# Substitutions in a minibinder against a Patescibacteria metallopeptidase domain

The target is a metallopeptidase domain-containing protein from the Patescibacteria group.

Target sequence: MIKITLDKNLDKETFLNFFELKAGGVDFGEKIIKSHPTVSKDNYQEYINDYYDKNKEELTKSLLEINDLAQQRQVDFFNAVKDIFKQDFSSKEYCGTLSIFDCNPRYLDKNVFQVYYKRSNQDKLRVIFHEVIHFIFFDYCRANLGGIVNGMDQNQGKYWDLSEIFNVIILNQLAFQKIIKKQEKIFYPKHKEIYSIIEKKWQESDGNMEKFIKESLVALS

Starting binder: SFEEELRRLGKNMTGVNALYYLLVLMRKIGAMNGDEKRAKQTVDDLLAMSSEEVKKGLRQGVREGIITKEKSKQLFEAFKKHRSMLHGRFN

The two are predicted to dock like this:
């Protein structure tokens, strides 16, 4: 089950994490100021409180719309996931928040992600399903391949590489494309070089997820 | 100097400041080891380091008395957190 909420206090944390960050060719401070030209490190807490108060109706409308859309689509989403993993993940709760900042972080320590509230509803849905598949992939690996993935880093190296490439492969499958209606892109340049290798493993595994993951981790070594 | 930057960043270890503290620490350790690449590494270079490479640098920072064991743990948690956050930002 997918649940999206508002969390202005998490946005205060997101501001501090991103306002002065330049990484991956992105100046996140510039992105924040584009939408929020008067926010600063000196005023951000009061700024965010006031933004949520002043924009309560738009934020509430955005929240209701995305939860309604997610509810309409999540049965088909979890059925497509079940066809991939041969396991049902729909009973677990997957949590995200809308954010007033276009930073879209994943907080693995909190098991939550954020999506910018002004994205189109279809874009929000794509981001939500992308992040939920990450949680599902790591849950699957821990439950079924714990002897192999135990101690591997979810945020860098071959385990992370595989998790990101897997999302591109899966979300571009017909069953998921019918739901999100937008092609998933290879976002990280280094993944473009290894995508064909992992896609080949996907085809060769013929629906066997354990074989796919094991052989892909070996190929990425 | 690295010491002045570490002192400045250490006054407020919230948000991205912990990540930049770690970056300056890794650069200082690189300089101490004669490793020019690490001494000049960027945020992107830091975020691409393996957890073991970061832990190794943190252990050296503790051995050299630059940081406490407690701060080493704090910096490693900040490293993991920021790497996780950036993996979602481009959707």
């Amino acid at each position: 089950m997918i649940k999206i909420t508002l969390d202005k206090n998490l946005d205060k944390e997101t501001f501090l994490n991103f306002f002065e960050l330049k990484a991956g060719g992105v100046d996140f401070g510039e992105k924040i100021i584009k939408s929020h030209p008067t926010v600063s490190k000196d005023n951000y807490q009061e700024y965010i409180n006031d933004y949520y108060d002043k924009n309560k109706e738009e934020l509430t409308k955005s929240l209701l719309e995305i939860n309604d859309l997610a509810q309409q689509r999540q049965v088909d989403f979890f059925n497509a996931v079940k066809d991939i993993f041969k396991q049902d993940f729909s009973s677990k709760e997957y949590c995200g928040t809308l954010s007033i900042f276009d930073c879209n972080p994943r907080y693995l320590d909190k098991n939550v992600f954020q999506v910018y509230y002004k994205r189109s509803n279809q874009d929000k849905l794509r981001v939500i399903f992308h992040e939920v598949i990450h949680f599902i992939f790591f849950d699957y690996c821990r439950a079924n391949l714990g002897g192999i993935v135990n101690g591997m880093d979810q945020n860098q190296g071959k385990y992370w590489d595989l998790s990101e490439i897997f999302n591109v492969i899966i979300l571009n499958q017909l069953a998921f494309q019918k739901i999100i209606k937008k092609q998933e892109k290879i976002f990280y340049p280094k993944h473009k070089e290894i995508y064909s290798i992992i896609e080949k493993k996907w085809q060769e595994s013929d629906g066997n997820m354990e074989k796919f993951i094991k052989e892909s981790l070996v190929a990425l070594s | 100097s690295f010491e002045e930057e570490l002192r400045r960043l250490g006054k407020n270890m919230t948000g991205v400041n912990a990540l930049y503290y770690l970056l300056v620490l890794m650069r200082k350790i690189g300089a101490m080891n004669g490793d020019e690449k690490r001494a000049k590494q960027t945020v992107d270079d830091l975020l691409a380091m393996s957890s073991e490479e970061v832990k190794k640098g943190l252990r050296q920072g503790v051995r050299e008395g630059i940081i406490t064991k407690e701060k080493s743990k704090q910096l490693f948690e900040a490293f993991k957190k920021h790497r996780s956050m950036l993996h979602g930002r481009f959707n």

All structures here are computed, and every verdict on binding is a prediction from a modeled interface, not a measurement.

## 1. S51A

Problem: The binder's Ser51 hydrogen-bonds to the target's Asp153. True or false: the S51A candidate is predicted to bind less tightly than the starting design.

Solution: False; predicted binding is roughly equal. Alanine lacks the hydroxyl and keeps no lasting target contact, so that hydrogen bond seems to be worth little.

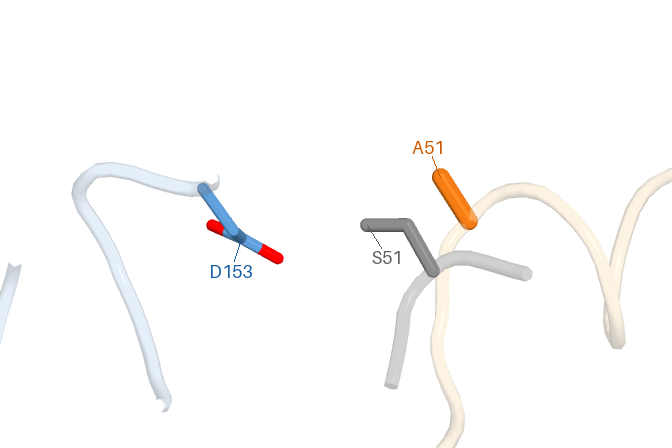
S51A near the target's Asp153, with the old side chain in gray, the new one in orange and target residues in blue. Dashes in these pictures mark polar contacts in a single prediction; the text follows the consensus of the predictions, so the two can differ.

## 2. S51H

Problem: Does S51H, replacing the same hydrogen-bonding serine, make this a better binder in the model?

Solution: No, it is predicted to be about the same. Histidine rests against the target's Asp153 instead of hydrogen-bonding to it. The position appears tolerant, and Ser51 stays.

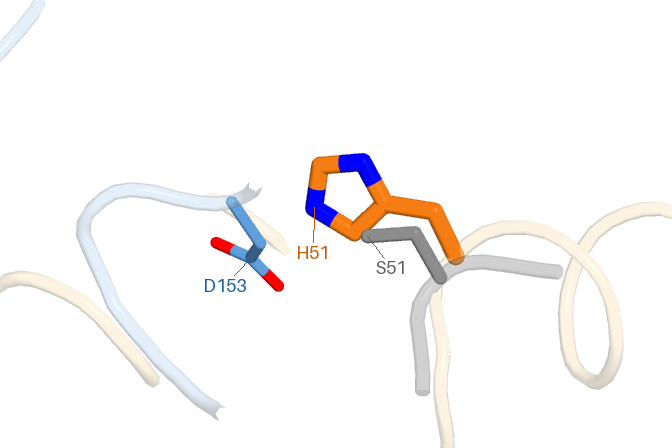
S51H beside the target's Asp153.

## 3. N17G

Problem: The binder's Asn17, in helix 2, only grazes the target's Glu20 and Lys41. True or false: N17G would boost predicted affinity.

Solution: False; predicted affinity falls sharply, and the candidate cannot be placed reliably on the target. Such faint contacts do not explain this. Glycine's flexibility may destabilize the helix.

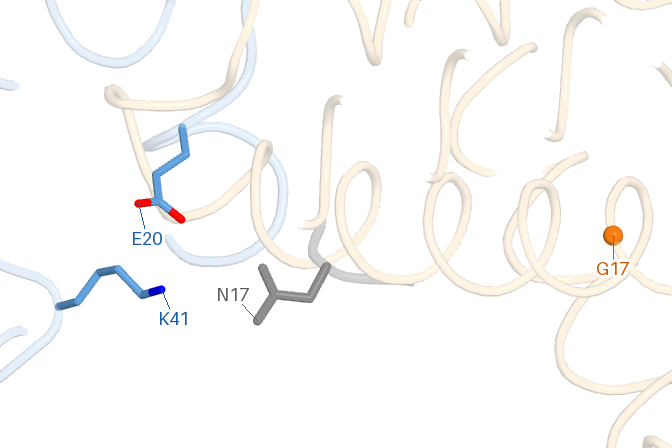
N17G, overlaid on the earlier design's pose, with the target's Glu20 and Lys41.

## 4. L47E

Problem: The binder's Leu47, in helix 4, lightly brushes the target's Ala23. Does the L47E candidate lose predicted affinity?

Solution: Yes, a great deal, and the model finds no convincing binding arrangement. Leucine may support the binder's own hydrophobic packing, where a charge would be costly.

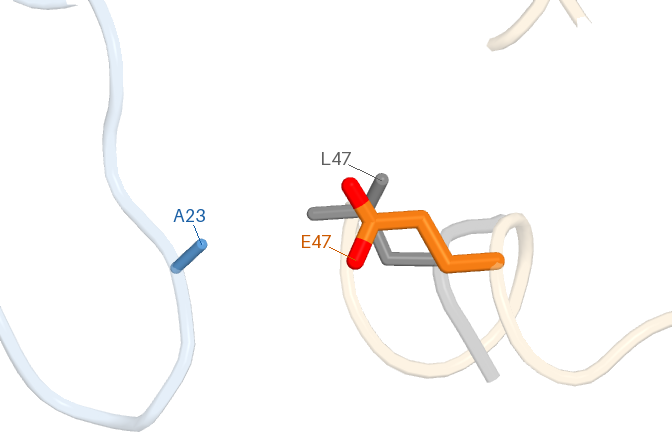
L47E near the target's Ala23.

## 5. G15K

Problem: The binder's Gly15 sits in a loop, in marginal contact with the target's Leu16 and Asn17. Is G15K predicted to bind worse than the running best?

Solution: Yes, far worse, with no dependable docking position. The loop may need glycine's small size or backbone freedom to let neighboring Val16 hydrogen-bond to the target's backbone.

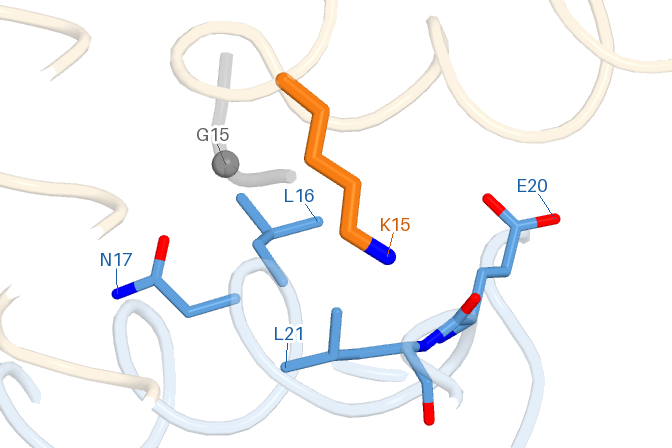
G15K, overlaid on the earlier design's pose, with the target's Leu16, Asn17, Glu20 and Leu21.

## 6. K80E

Problem: The binder's Lys80, in helix 6, just reaches the target's Asn155. Is the K80E candidate predicted to be a stronger binder?

Solution: Yes, stronger in the model, and it becomes the running best. The contacts give no clear reason, since Glu80 lies near the target's Asp153, another negative charge. Elsewhere, the binder's His87 gains a hydrogen bond to the target's Tyr188, while its Arg83 and Asn91 lose contacts.

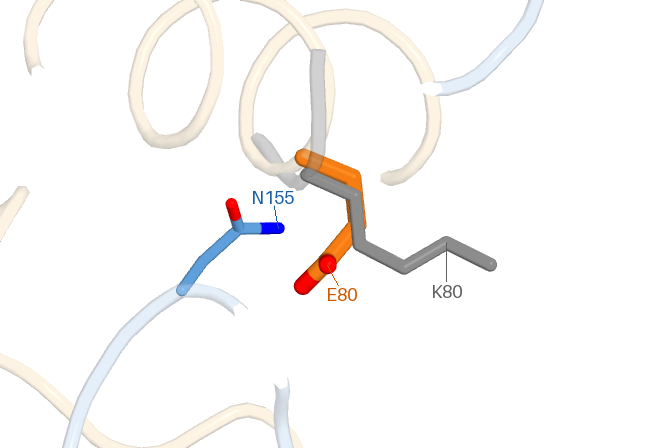
K80E beside the target's Asn155.

## 7. Y20L

Problem: The binder's Tyr20, in helix 2, hydrogen-bonds to the backbone of the target's Glu20. True or false: Y20L is predicted to bind less tightly than the running best.

Solution: True, it is expected to bind less tightly. Leucine makes no consistent target contact, probably because it lacks tyrosine's reach and hydroxyl. Tyr20 stays.

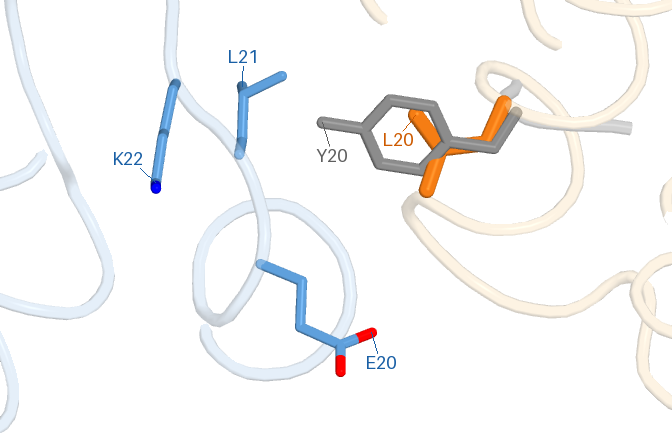
Y20L with the target's Glu20, Leu21 and Lys22.

## 8. R89Y

Problem: The binder's Arg89, in helix 6, lies against the target's Phe28. Does R89Y make this a better binder in the model?

Solution: Yes, it is predicted to be much better and becomes the running best. Tyr89 nestles against the target's Val26, Phe28, Lys31 and Cys103, with a backbone hydrogen bond to Asn104. The binder's Leu86 and Phe90 also gain packing, although its Asn91 loses contacts. An aromatic ring probably fits this largely nonpolar patch better, and avoids placing a positive charge near the target's Lys31.

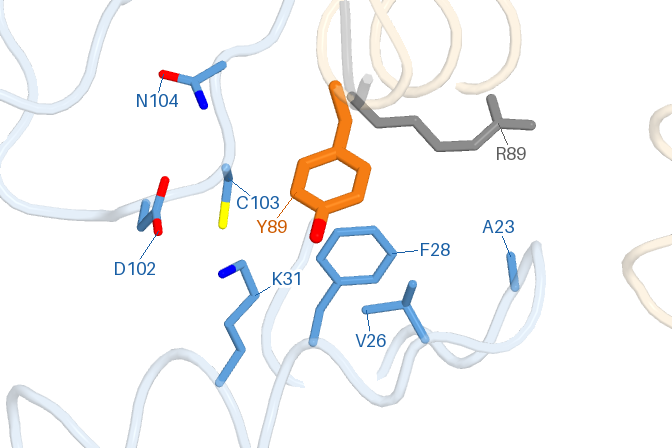
R89Y with target residues including Val26, Phe28, Lys31, Cys103 and Asn104.

## 9. F90L

Problem: The binder's Phe90 contacts the target's Gly24, Val26 and Tyr188. True or false: F90L would boost predicted affinity.

Solution: False; predicted affinity drops steeply. Leucine touches the target's Phe187 and Tyr188 but gives up Gly24 and Val26. The larger, flat ring seems necessary to bridge the two target loops.

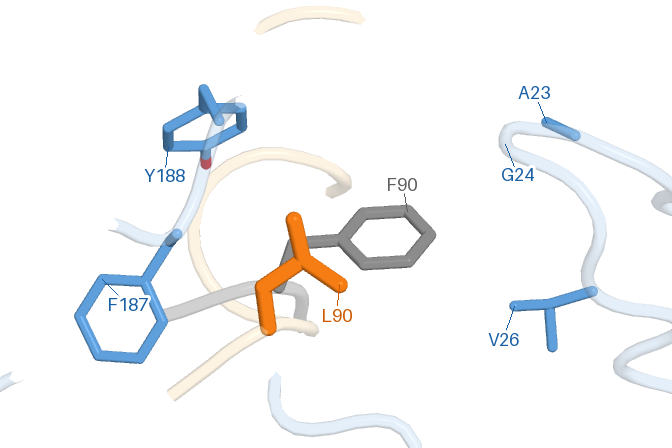
F90L with target residues including Gly24, Val26, Phe187 and Tyr188.

## 10. R83L

Problem: The binder's Arg83, in helix 6, forms a salt bridge with the target's Asp153 and leans on Asn155 and Gln156. Does the R83L candidate lose predicted affinity?

Solution: No, it makes a large predicted gain and becomes the running best. Leucine gives up the salt bridge but keeps both packing contacts, and the backbones of the binder's Met49 and Ser51 now hydrogen-bond to the target's Gln156. A more compact side chain may let this target loop settle closer.

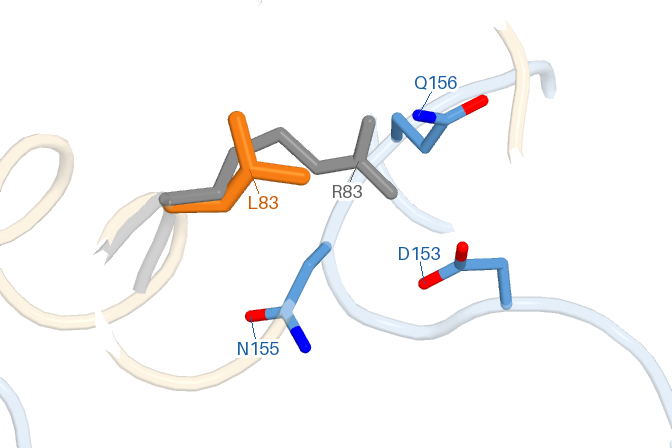
R83L with the target's Asp153, Asn155 and Gln156.

## 11. E80K

Problem: The binder's Glu80 remains near the target's Asp153 and now hydrogen-bonds to Asn155. Is E80K, which restores the original lysine, predicted to bind worse than the running best?

Solution: No, the two are about equivalent in the model, so Glu80 stays. Lysine hardly contacts the target's Asn155. Glutamate's earlier advantage may have depended on surrounding residues that have since changed.

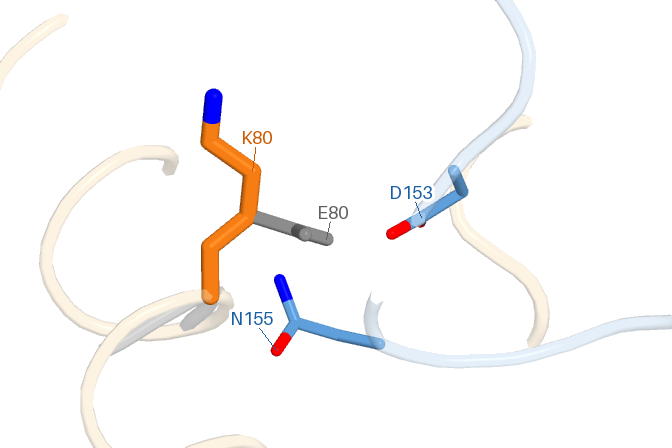
E80K with the target's Asp153 and Asn155.

## 12. L83Y

Problem: The binder's Leu83 sits against the target's Asn155 and Gln156. Is the L83Y candidate predicted to be a stronger binder?

Solution: No, it is computed to be far weaker. Tyrosine touches the same pair, but the binder's Ser84, Leu86 and His87 each lose a contact. The bulky ring may nudge helix 6 out of place, consistent with leucine also outperforming the longer arginine.

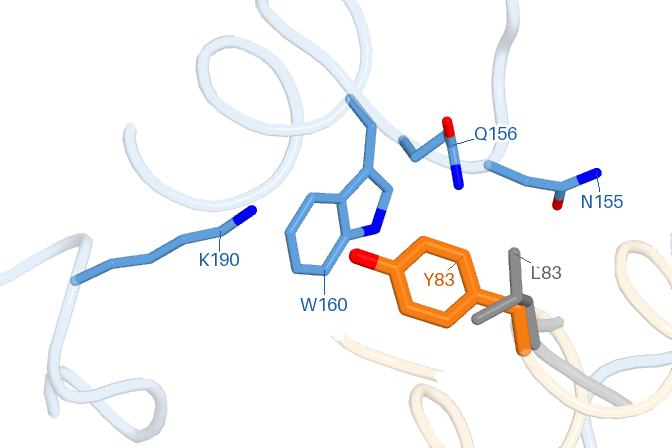
L83Y with the target's Asn155, Gln156, Trp160 and Lys190.

## 13. G88K

Problem: The binder's Gly88, in helix 6, skims the target's Asn104, Pro105, Arg106 and Glu131. True or false: G88K is predicted to bind less tightly than the running best.

Solution: True, far less tightly in the model. Lysine meets the target's Val127 and His130 and forms a salt bridge with Glu131, yet the binder's Ser51, Glu80 and Lys81 lose contacts. Accommodating the long side chain probably shifts the binder, at a cost the salt bridge cannot repay.

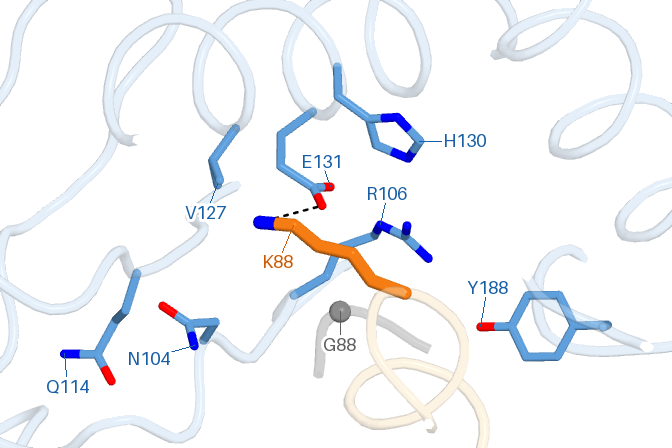
G88K with target residues including Val127, His130 and Glu131.

## 14. H87L

Problem: The binder's His87 rests on the target's Asn155 and Trp160, and its backbone hydrogen-bonds to Tyr188. Does H87L make this a better binder in the model?

Solution: No, a much worse one by prediction, and its placement on the target becomes uncertain. This site probably favors histidine's flat, polar ring over a branched hydrocarbon.

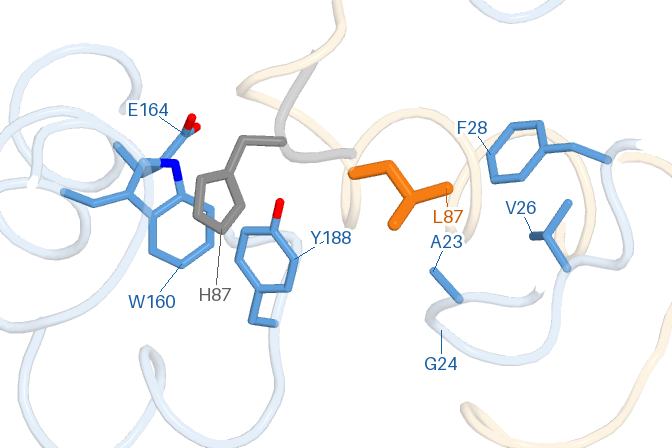
H87L with target residues including Trp160, Glu164 and Tyr188.

## 15. S84Q

Problem: The binder's Ser84 hydrogen-bonds to the backbone of the target's Arg106 and Leu108, and also lies against Leu108. True or false: S84Q would boost predicted affinity.

Solution: False; predicted affinity falls greatly, and no trustworthy complex emerges. Glutamine can hydrogen-bond too, but is probably too long to sit so close to the target's backbone.

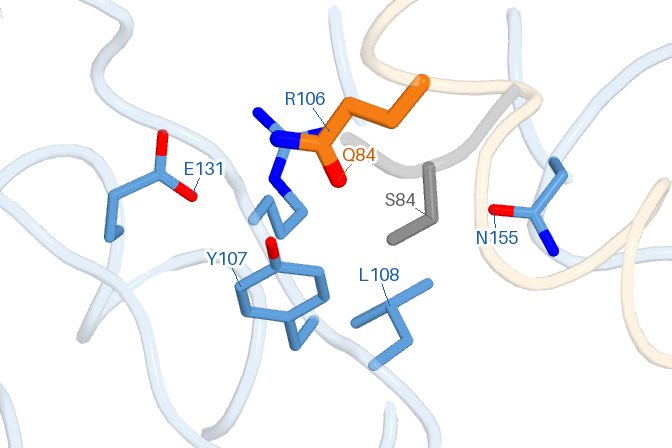
S84Q, overlaid on the earlier design's pose, with target residues including Arg106, Tyr107 and Leu108.

## What the predictions favor

The best design carries K80E, R83L and R89Y. Its interface is modeled with confidence, and it is predicted to bind far better than the start.

Final binder: SFEEELRRLGKNMTGVNALYYLLVLMRKIGAMNGDEKRAKQTVDDLLAMSSEEVKKGLRQGVREGIITKEKSKQLFEAFEKHLSMLHGYFN

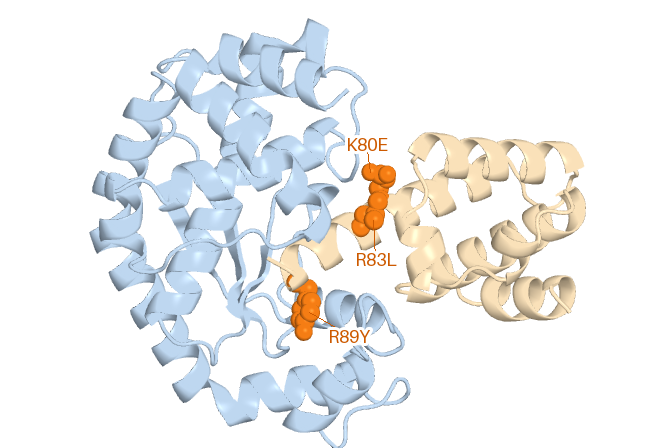
The final complex, with the target in pale blue, the binder in pale orange and the substituted side chains as orange spheres.

The binder's helix 6 carries most of the interface. The predictions favor aromatic rings at 89, against the target's Val26 and Phe28, and at 90, between Val26 and Tyr188. They prefer a compact hydrophobic residue at 83, small polar serine at 84, histidine at 87 and glycine at 88. The binder's Met85 and Leu86 add packing, though neither is varied here.

Outside that helix, the binder's Val16 and Tyr20 hydrogen-bond to the target's backbone, and Gly15, Asn17 and Leu47 look worth keeping despite their slight contacts. Position 51 is tolerant, and either glutamate or lysine serves at 80 in the final setting.

The predictions argue against bulky side chains at 83, 84 and 88, against leucine in place of the rings at 20, 87 and 90, and against pursuing salt bridges at the expense of overall fit.